Designing a minibinder against a bacterial HTH gntR-type domain-containing protein

Target sequence: MKFQCDSTARTPIYRQLIEQVREAVARGRVQPGDRLPSVRQLSKDLVVNPNTIARAYTELEREGVLNTRPGLGVFIASRQAELTNQARERRLAALIDRFLTEAVHLGFAAEQVTEMLQKRIGQFQFAGTKE

Starting binder: SIEEIMEDFREFLEENIDDVEPTEDGIMEFIEQFFEENEEALSDDELLTLYSSFFSETEELLEEKAAAAQ

The two are predicted to dock like this:
């Protein structure tokens, strides 16, 4: 897995790293048990402060995306969400509301939104699906 | 030593807790500030462990202060 950082973007570098890992998992480009670069290696490769890498990895571990094994490295987790079903539903609903708010502001009809979402769902790896 | 760094963080936390934004990003930014102001030669494992521990302690103190303010 290769990372890219843009120090001129508005998004902080640690956020860029988090989103790249989350997207790679969501698209199925990495699998549970895959090892990520060490903090030191990634810091050298990207020319980024090790604290920034550590922040990103720590946040991903708190989300259950990564597991840290002392002395062995950092790995993609076999995801076990610690959130209750209610908490998961609330988090998803908030994201959907934000998305729909923007879709309305951009002038999309409900049918357009549904069709676009259907098309893009196929680009992600959900539980129980292949591809 | 790890113990000395943890004591230094706890002092930093007590002195600055009122300036910490009570969100995950606010807590992380506060911890990052500590490491920038207190440069230490840490292994990758030590750095990741300390981030996790500092997050938990900061979150706990913020919850205590929020409860006390009610």

The structures and binding effects described here are a model's predictions, best read as plausible estimates rather than measurements.

1. In the starting design, our first incumbent, L47 on the binder's third helix rests against the target's P50 and A54. What does L47->A do? The mutant ranks lower, and the model cannot place it reliably on the target. Alanine is probably too short to cover this small nonpolar patch. The incumbent stays.

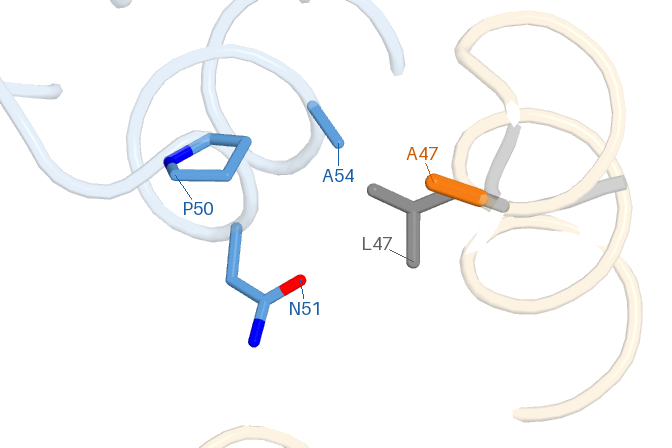
Binder swap L47->A near target P50, N51 and A54, with the old side chain gray, the new one orange and target residues blue, as in all close-ups. Here and below, any dashes link polar atoms that lie close in one sampled model; the text follows the consensus of the predictions, so the two can differ.

2. The binder's M28 lies across target R55, T58 and E59, its L48 meets V39 and A54, and its F55 leans on R62. How does M28->E + L48->Y + F55->W fare? It is a predicted loss, with no dependable bound structure, and is dropped. A new acid near the target's E59 could be repelled, or either larger ring could crowd its site, but these effects cannot be separated.

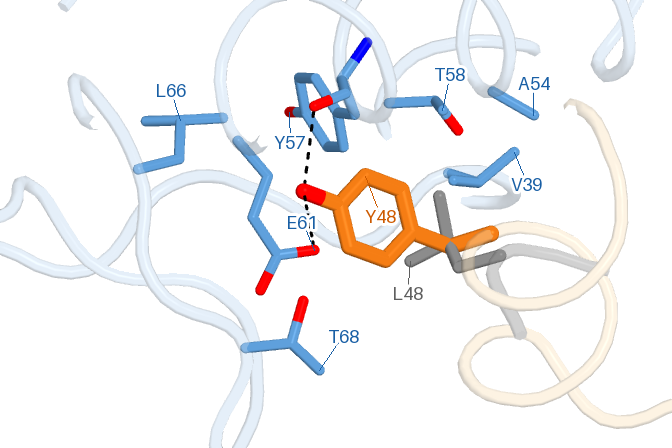
Binder swap L48->Y among target V39, A54, Y57, T58, E61, L66 and T68.

3. What happens with M28->F alone, at the second-helix position facing target R55, T58 and E59? The calculation favors it, and it becomes the incumbent. F28 keeps the same partners, while binder D44 gains a hydrogen bond to the backbone of target V39 and binder Y51 settles against target N51. A rigid, flat ring likely covers the nonpolar parts of its neighbors better than flexible methionine does.

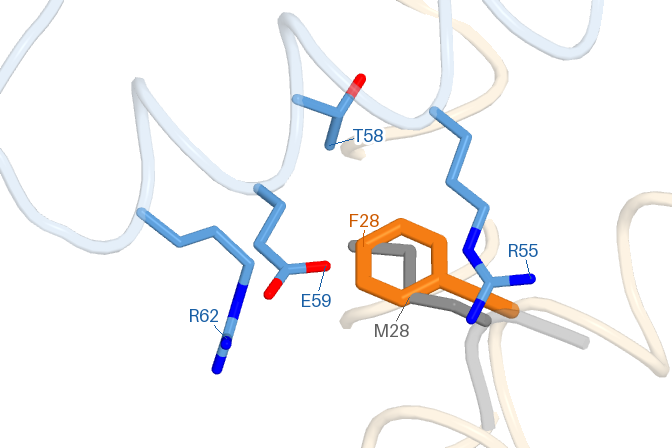
Binder swap M28->F beside target R55, T58, E59 and R62.

4. Binder E32 lies along target R55 and forms a salt bridge with it, while binder D45 touches target P70 and hydrogen-bonds to the backbone of G71. Where does E32->L + D45->W rank? It comes out about level in the prediction, so the incumbent stands. L32 now meets target N51, and W45 lies against T68 and P70 without the backbone bond. Binder E29 takes over the bridge to R55, and binder Y51 gains a hydrogen bond to N51. These new contacts may offset the lost ones.

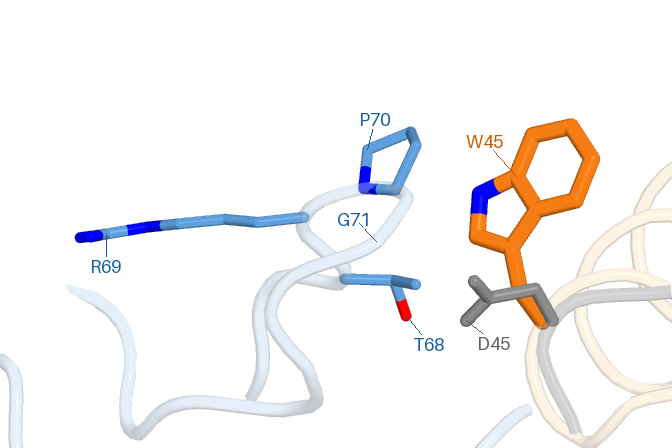
Binder swap D45->W next to target T68, R69, P70 and G71.

5. Binder E36 has no regular partner on the target, binder L48 now touches V39, A54 and Y57, and binder E59 forms a salt bridge with R62. What comes of E36->P + L48->M + E59->M? The mutant falls behind in the prediction, its placement is uncertain, and it is set aside. Proline may disrupt the second helix, methionine may fit the leucine's site less well, and the acid that paired with R62 is gone. Any of these could be responsible.

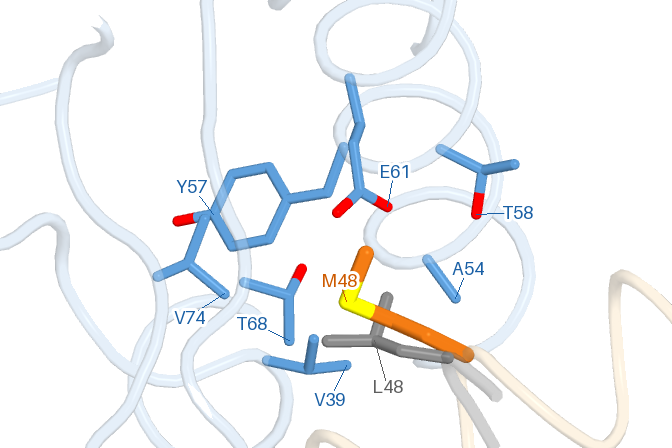
Binder swap L48->M among target V39, A54, Y57, T58, E61, T68 and V74.

6. The ring of binder F55 rests on target R62. How does an acid compare, in F55->E? The calculation disfavors it and offers no trustworthy docking, so F55 stays. Although glutamate could in principle pair with arginine, a ring offers a broad face for the arginine to lie against, and that appears to matter more here.

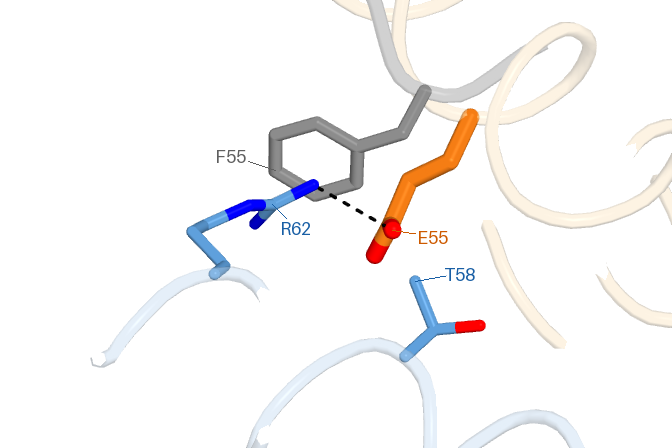
Binder swap F55->E near target T58 and R62.

7. Binder F35 sits against target N51, and binder L48 against V39, A54 and Y57. What is the effect of two tyrosines, F35->Y + L48->Y? The result is a large predicted loss, with no reliable bound arrangement, and neither swap is kept. Both mutants carrying Y48 have now ranked lower, which suggests limited room there. It has never been tried alone, however, and the added hydroxyl at 35 could also be costly.

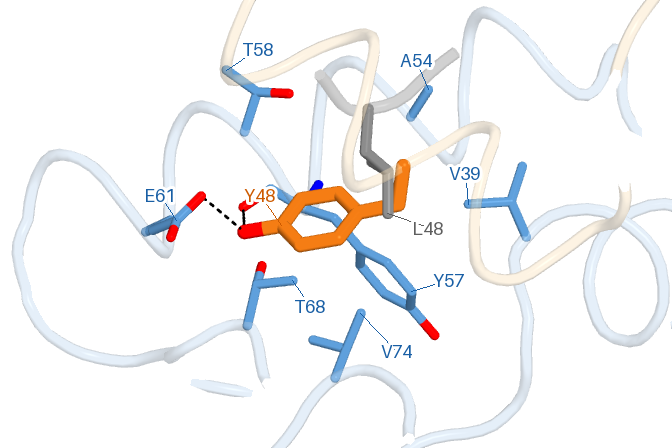
Binder swap L48->Y with target V39, A54, Y57, T58, E61, T68 and V74 around it.

8. How does F35->N fare, exchanging the binder's ring beside target N51 for a small amide? It ranks lower, and the model is unsure where the binder sits. Two asparagines could share a hydrogen bond, but the lost nonpolar bulk probably counts for more, whether against the target or between the binder's own helices. The incumbent keeps F35.

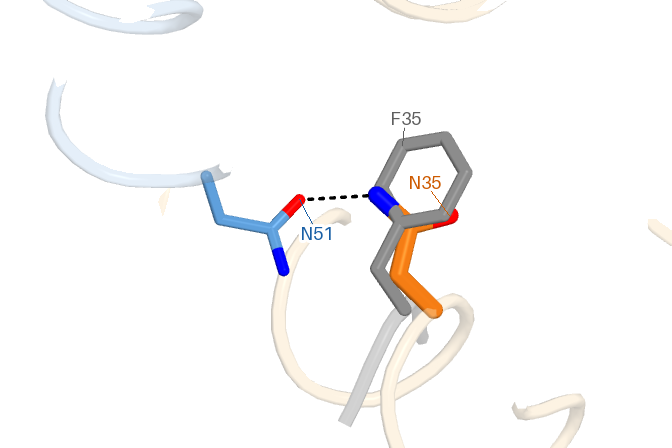
Binder swap F35->N beside target N51.

9. In the incumbent, binder D25 hydrogen-bonds to target Y14 and forms a salt bridge with R55, but also lies near the like charge of target E59. Binder E29 only grazes R55. What follows from D25->E + E29->D? This is a predicted gain, and both swaps are carried forward. E25 keeps the bond to Y14 and is clear of E59, while D29 takes up the salt bridge. Binder F28 also reaches target R62, and binder L48 loses touch with Y57. The pair plausibly satisfies R55 with less repulsion, though neither swap can be credited alone.

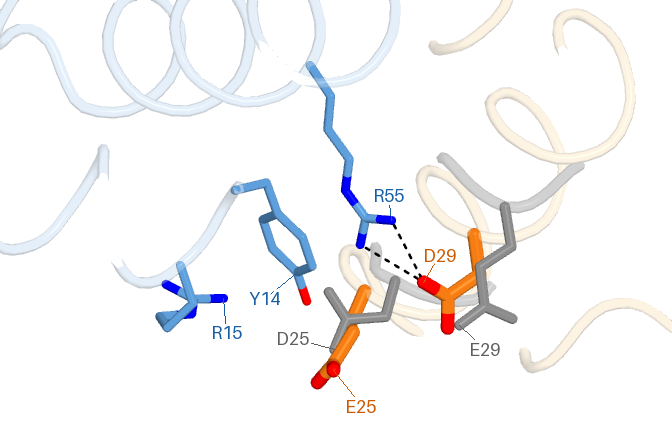
Binder swaps D25->E + E29->D near target Y14, R15 and R55.

10. Binder E24 now forms a salt bridge with target R62. Binder Y51 lies over target A54, R55 and T58 and hydrogen-bonds to the backbone of N51. How does E24->S + Y51->M compare? It comes out ahead in the prediction and is the new incumbent. S24 has no lasting target contact, and M51 covers A54, R55 and T58 without the hydrogen bond. Binder E32 lies closer along R55, while F28 leaves R62. Flexible methionine may fit this surface more easily, but whichever swap is responsible, the two lost polar links were evidently dispensable.

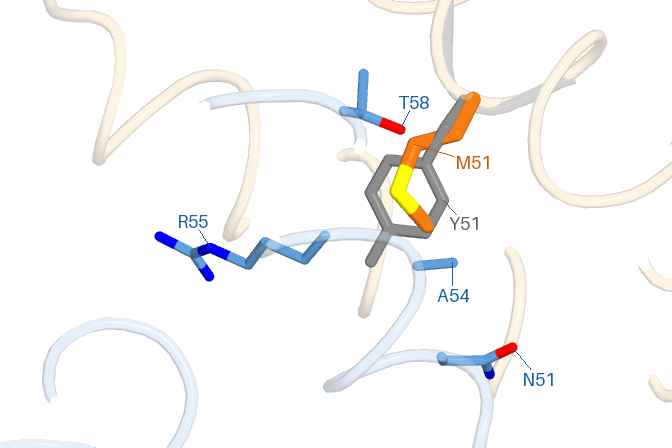
Binder swap Y51->M against target N51, A54, R55 and T58.

11. Binder D29 pairs with target R55, binder D45 touches P70 and bonds to the G71 backbone, and binder L47 covers P50 and A54. What do the conservative swaps D29->E + D45->N + L47->M do together? They rank far lower and are discarded. M47 keeps its partners, but E29 only brushes R55, and N45 makes glancing contact with P70 and G71. Binder D44 loses its bond to the V39 backbone and M51 leaves R55, although L48 regains Y57. The loss of several polar links at once is a likely cause, suggesting that exact length and charge matter.

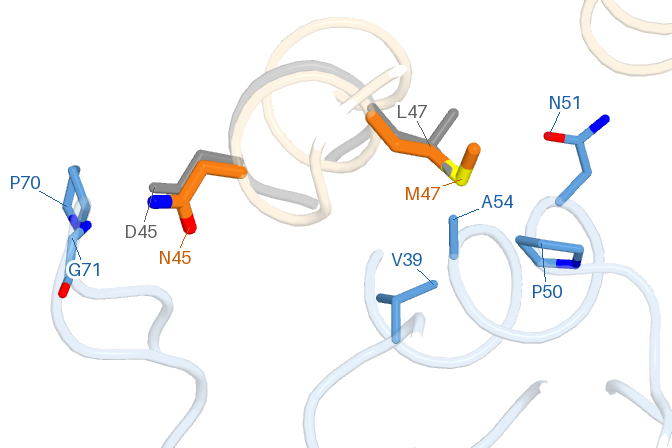
Binder swaps L47->M + D45->N near target V39, P50, N51, A54, P70 and G71.

12. Binder E39 sits in the loop between the second and third helices and makes no consistent contact with the target. What does E39->V do? The calculation strongly disfavors it, so E39 remains. The valine also stays clear of the target, and the only new contact is binder L48 with target Y57. The contacts do not explain the result, though a branched, nonpolar residue might disturb the loop that positions the helices.

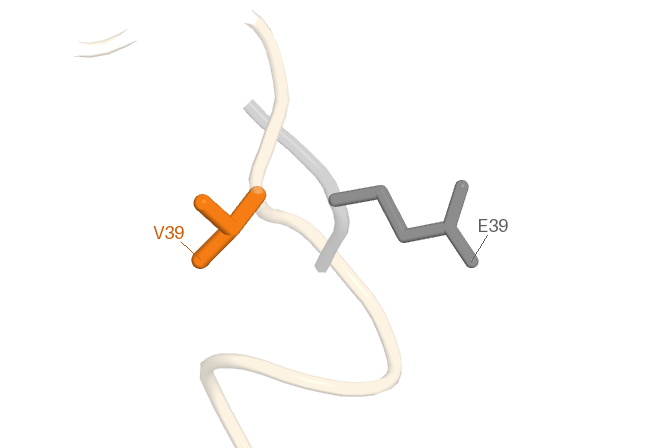
Binder swap E39->V, with no target residue close enough to draw.

13. Binder E32 runs alongside target R55 and pairs with its charge. Where does E32->Y land? It finishes far behind in the prediction and is not kept. Y32 does touch target N51 and R55, and it hydrogen-bonds to T52 and the N51 backbone, but the salt bridge is gone. Since leucine was tolerated here in mutant 4, albeit with another swap and in an earlier incumbent, lost charge may be only part of the reason. The bulky ring may also sit awkwardly despite its added contacts.

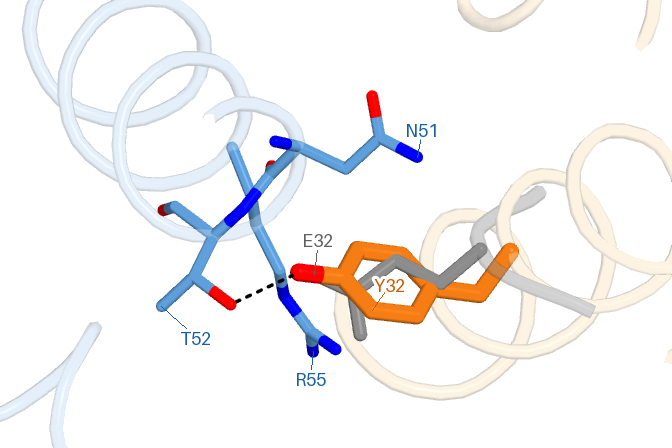
Binder swap E32->Y beside target N51, T52 and R55.

14. Binder F28 covers target R55, T58 and E59. What is the effect of adding a hydroxyl with F28->Y? The mutant ranks lower, and F28 is retained. Y28 has the same neighbors plus a hydrogen bond to the backbone of target E59, so the contacts alone do not account for the drop. Perhaps that bond fails to repay the cost of taking the hydroxyl out of water.

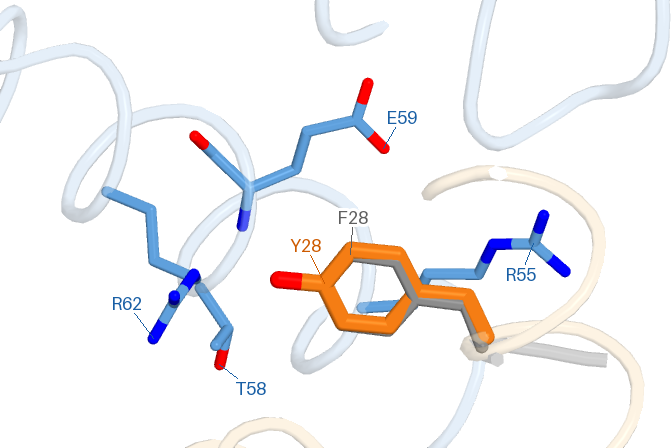
Binder swap F28->Y beside target R55, T58, E59 and R62.

15. M6 and D8 lie on the binder's first helix with no steady target partner, while binder F55 rests on target R62. How does M6->R + D8->K + F55->Y fare? The calculation favors it, making it the incumbent. R6 and K8 remain off the interface, and Y55 still lies against R62, so the contacts show no clear cause. Tyrosine preserves the ring this position seems to need, and the new positive charges might stabilize a very acidic binder. Their separate contributions are unknown.

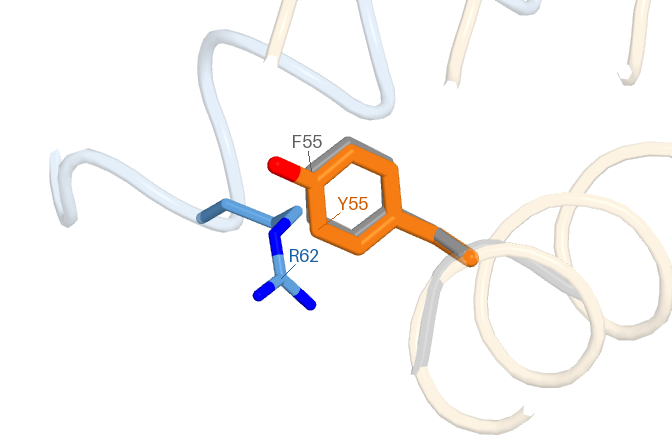
Binder swap F55->Y next to target R62.

16. Binder E32 still contacts and pairs with target R55, and binder S52 just skims T58. What comes of E32->W + S52->Y? A large loss is predicted, the complex cannot be modelled with confidence, and the incumbent is unchanged. This agrees with the poor showing of a ring at 32 in mutant 13, although enlarging position 52 could add crowding of its own.

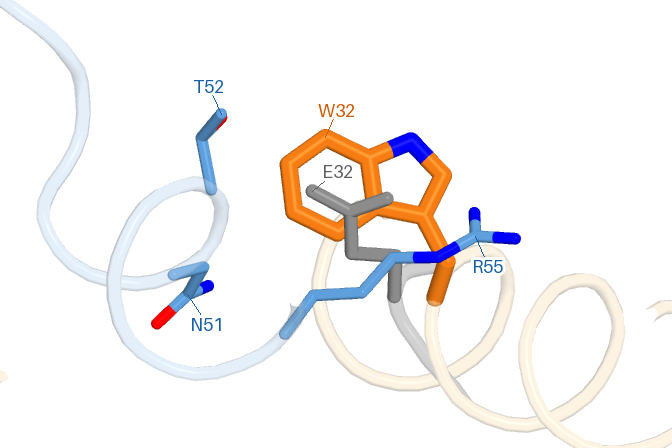
Binder swap E32->W near target N51, T52 and R55.

17. Binder F35 touches target N51, and binder M51 spans A54, R55 and T58. How does F35->M + M51->R compare? It ranks much lower and is dropped. M35 hardly reaches target N51, while R51 hydrogen-bonds to that residue and keeps methionine's partners. Binder F28 trades its contact with R55 for one with R62, and the salt bridge from E32 to R55 breaks. A positive charge beside the target's R55 may push it away from its partners, and losing the ring at 35 could contribute too.

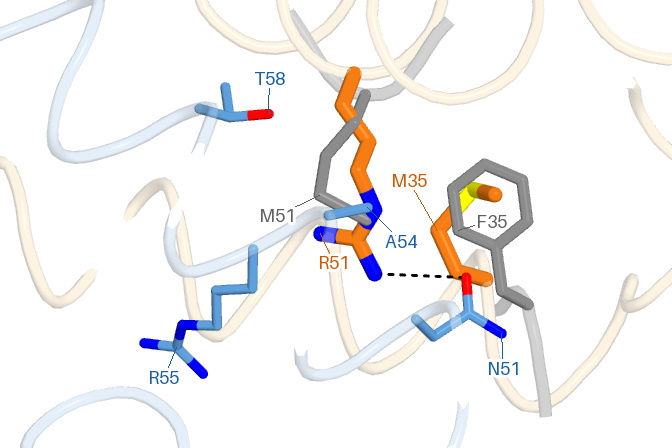
Binder swaps M51->R + F35->M near target N51, A54, R55 and T58.

18. Binder D44 nestles against target V39 and R40, hydrogen-bonding to the backbone of both, and binder E59 forms a salt bridge with R62. What does D44->Q + E59->Y do? The mutant comes out behind in the prediction, so the incumbent holds. Q44 touches target S38 and V39 and keeps the V39 bond but loses R40, while Y59 finds no stable partner. A short acid is probably better suited to the backbone NH groups at the start of a target helix, but the missing bridge to R62 could equally explain the loss.

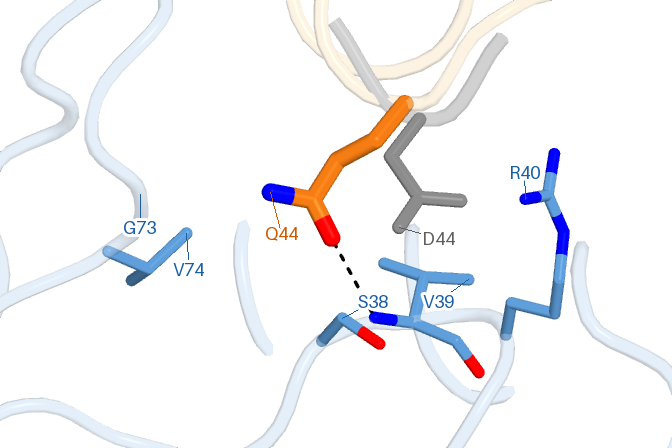
Binder swap D44->Q among target S38, V39, R40, G73 and V74.

The best design overall is mutant 15, which carries M6->R + D8->K + E24->S + D25->E + M28->F + E29->D + Y51->M + F55->Y. It ranks far above the start, and its interface is predicted with confidence.

Final binder: SIEEIREKFREFLEENIDDVEPTSEGIFDFIEQFFEENEEALSDDELLTLMSSFYSETEELLEEKAAAAQ

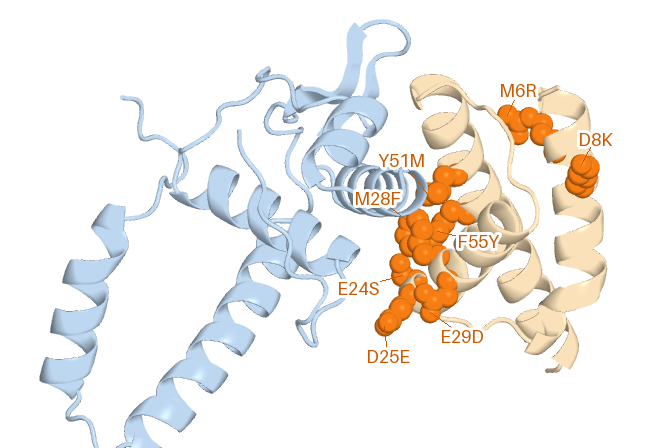
The whole final complex, with the target pale blue, the binder pale orange and side chains that differ from the start shown as orange spheres.

Against this target, the predictions favor nonpolar side chains from the binder's second and third helices laid along the target helix running from P50 to R62. Binder position 28 does best with phenylalanine over R55, T58 and E59, and position 35 with phenylalanine against N51. Leucines at 47 and 48 cover P50, A54 and V39, methionine at 51 spans A54, R55 and T58, and an aromatic ring at 55 meets R62.

Around this core, the predictions favor well-placed acids: binder D29 and E32 for target R55, binder E59 for R62, and binder D44 and D45 for the backbone at V39, R40 and G71. Apart from E32, these were changed only in combinations, as were positions 48 and 51, so their individual importance is less certain.

The calculation disfavors shrinking binder L47, replacing the rings at 35 or 55 with small or charged polar groups, tyrosine at 28, a large ring at 32 and valine at loop position 39. More tentatively, it argues against tyrosine at 48 and a positive charge at 51. An added hydrogen bond is not enough to bring a predicted gain here, where shape and charge placement appear to count for more.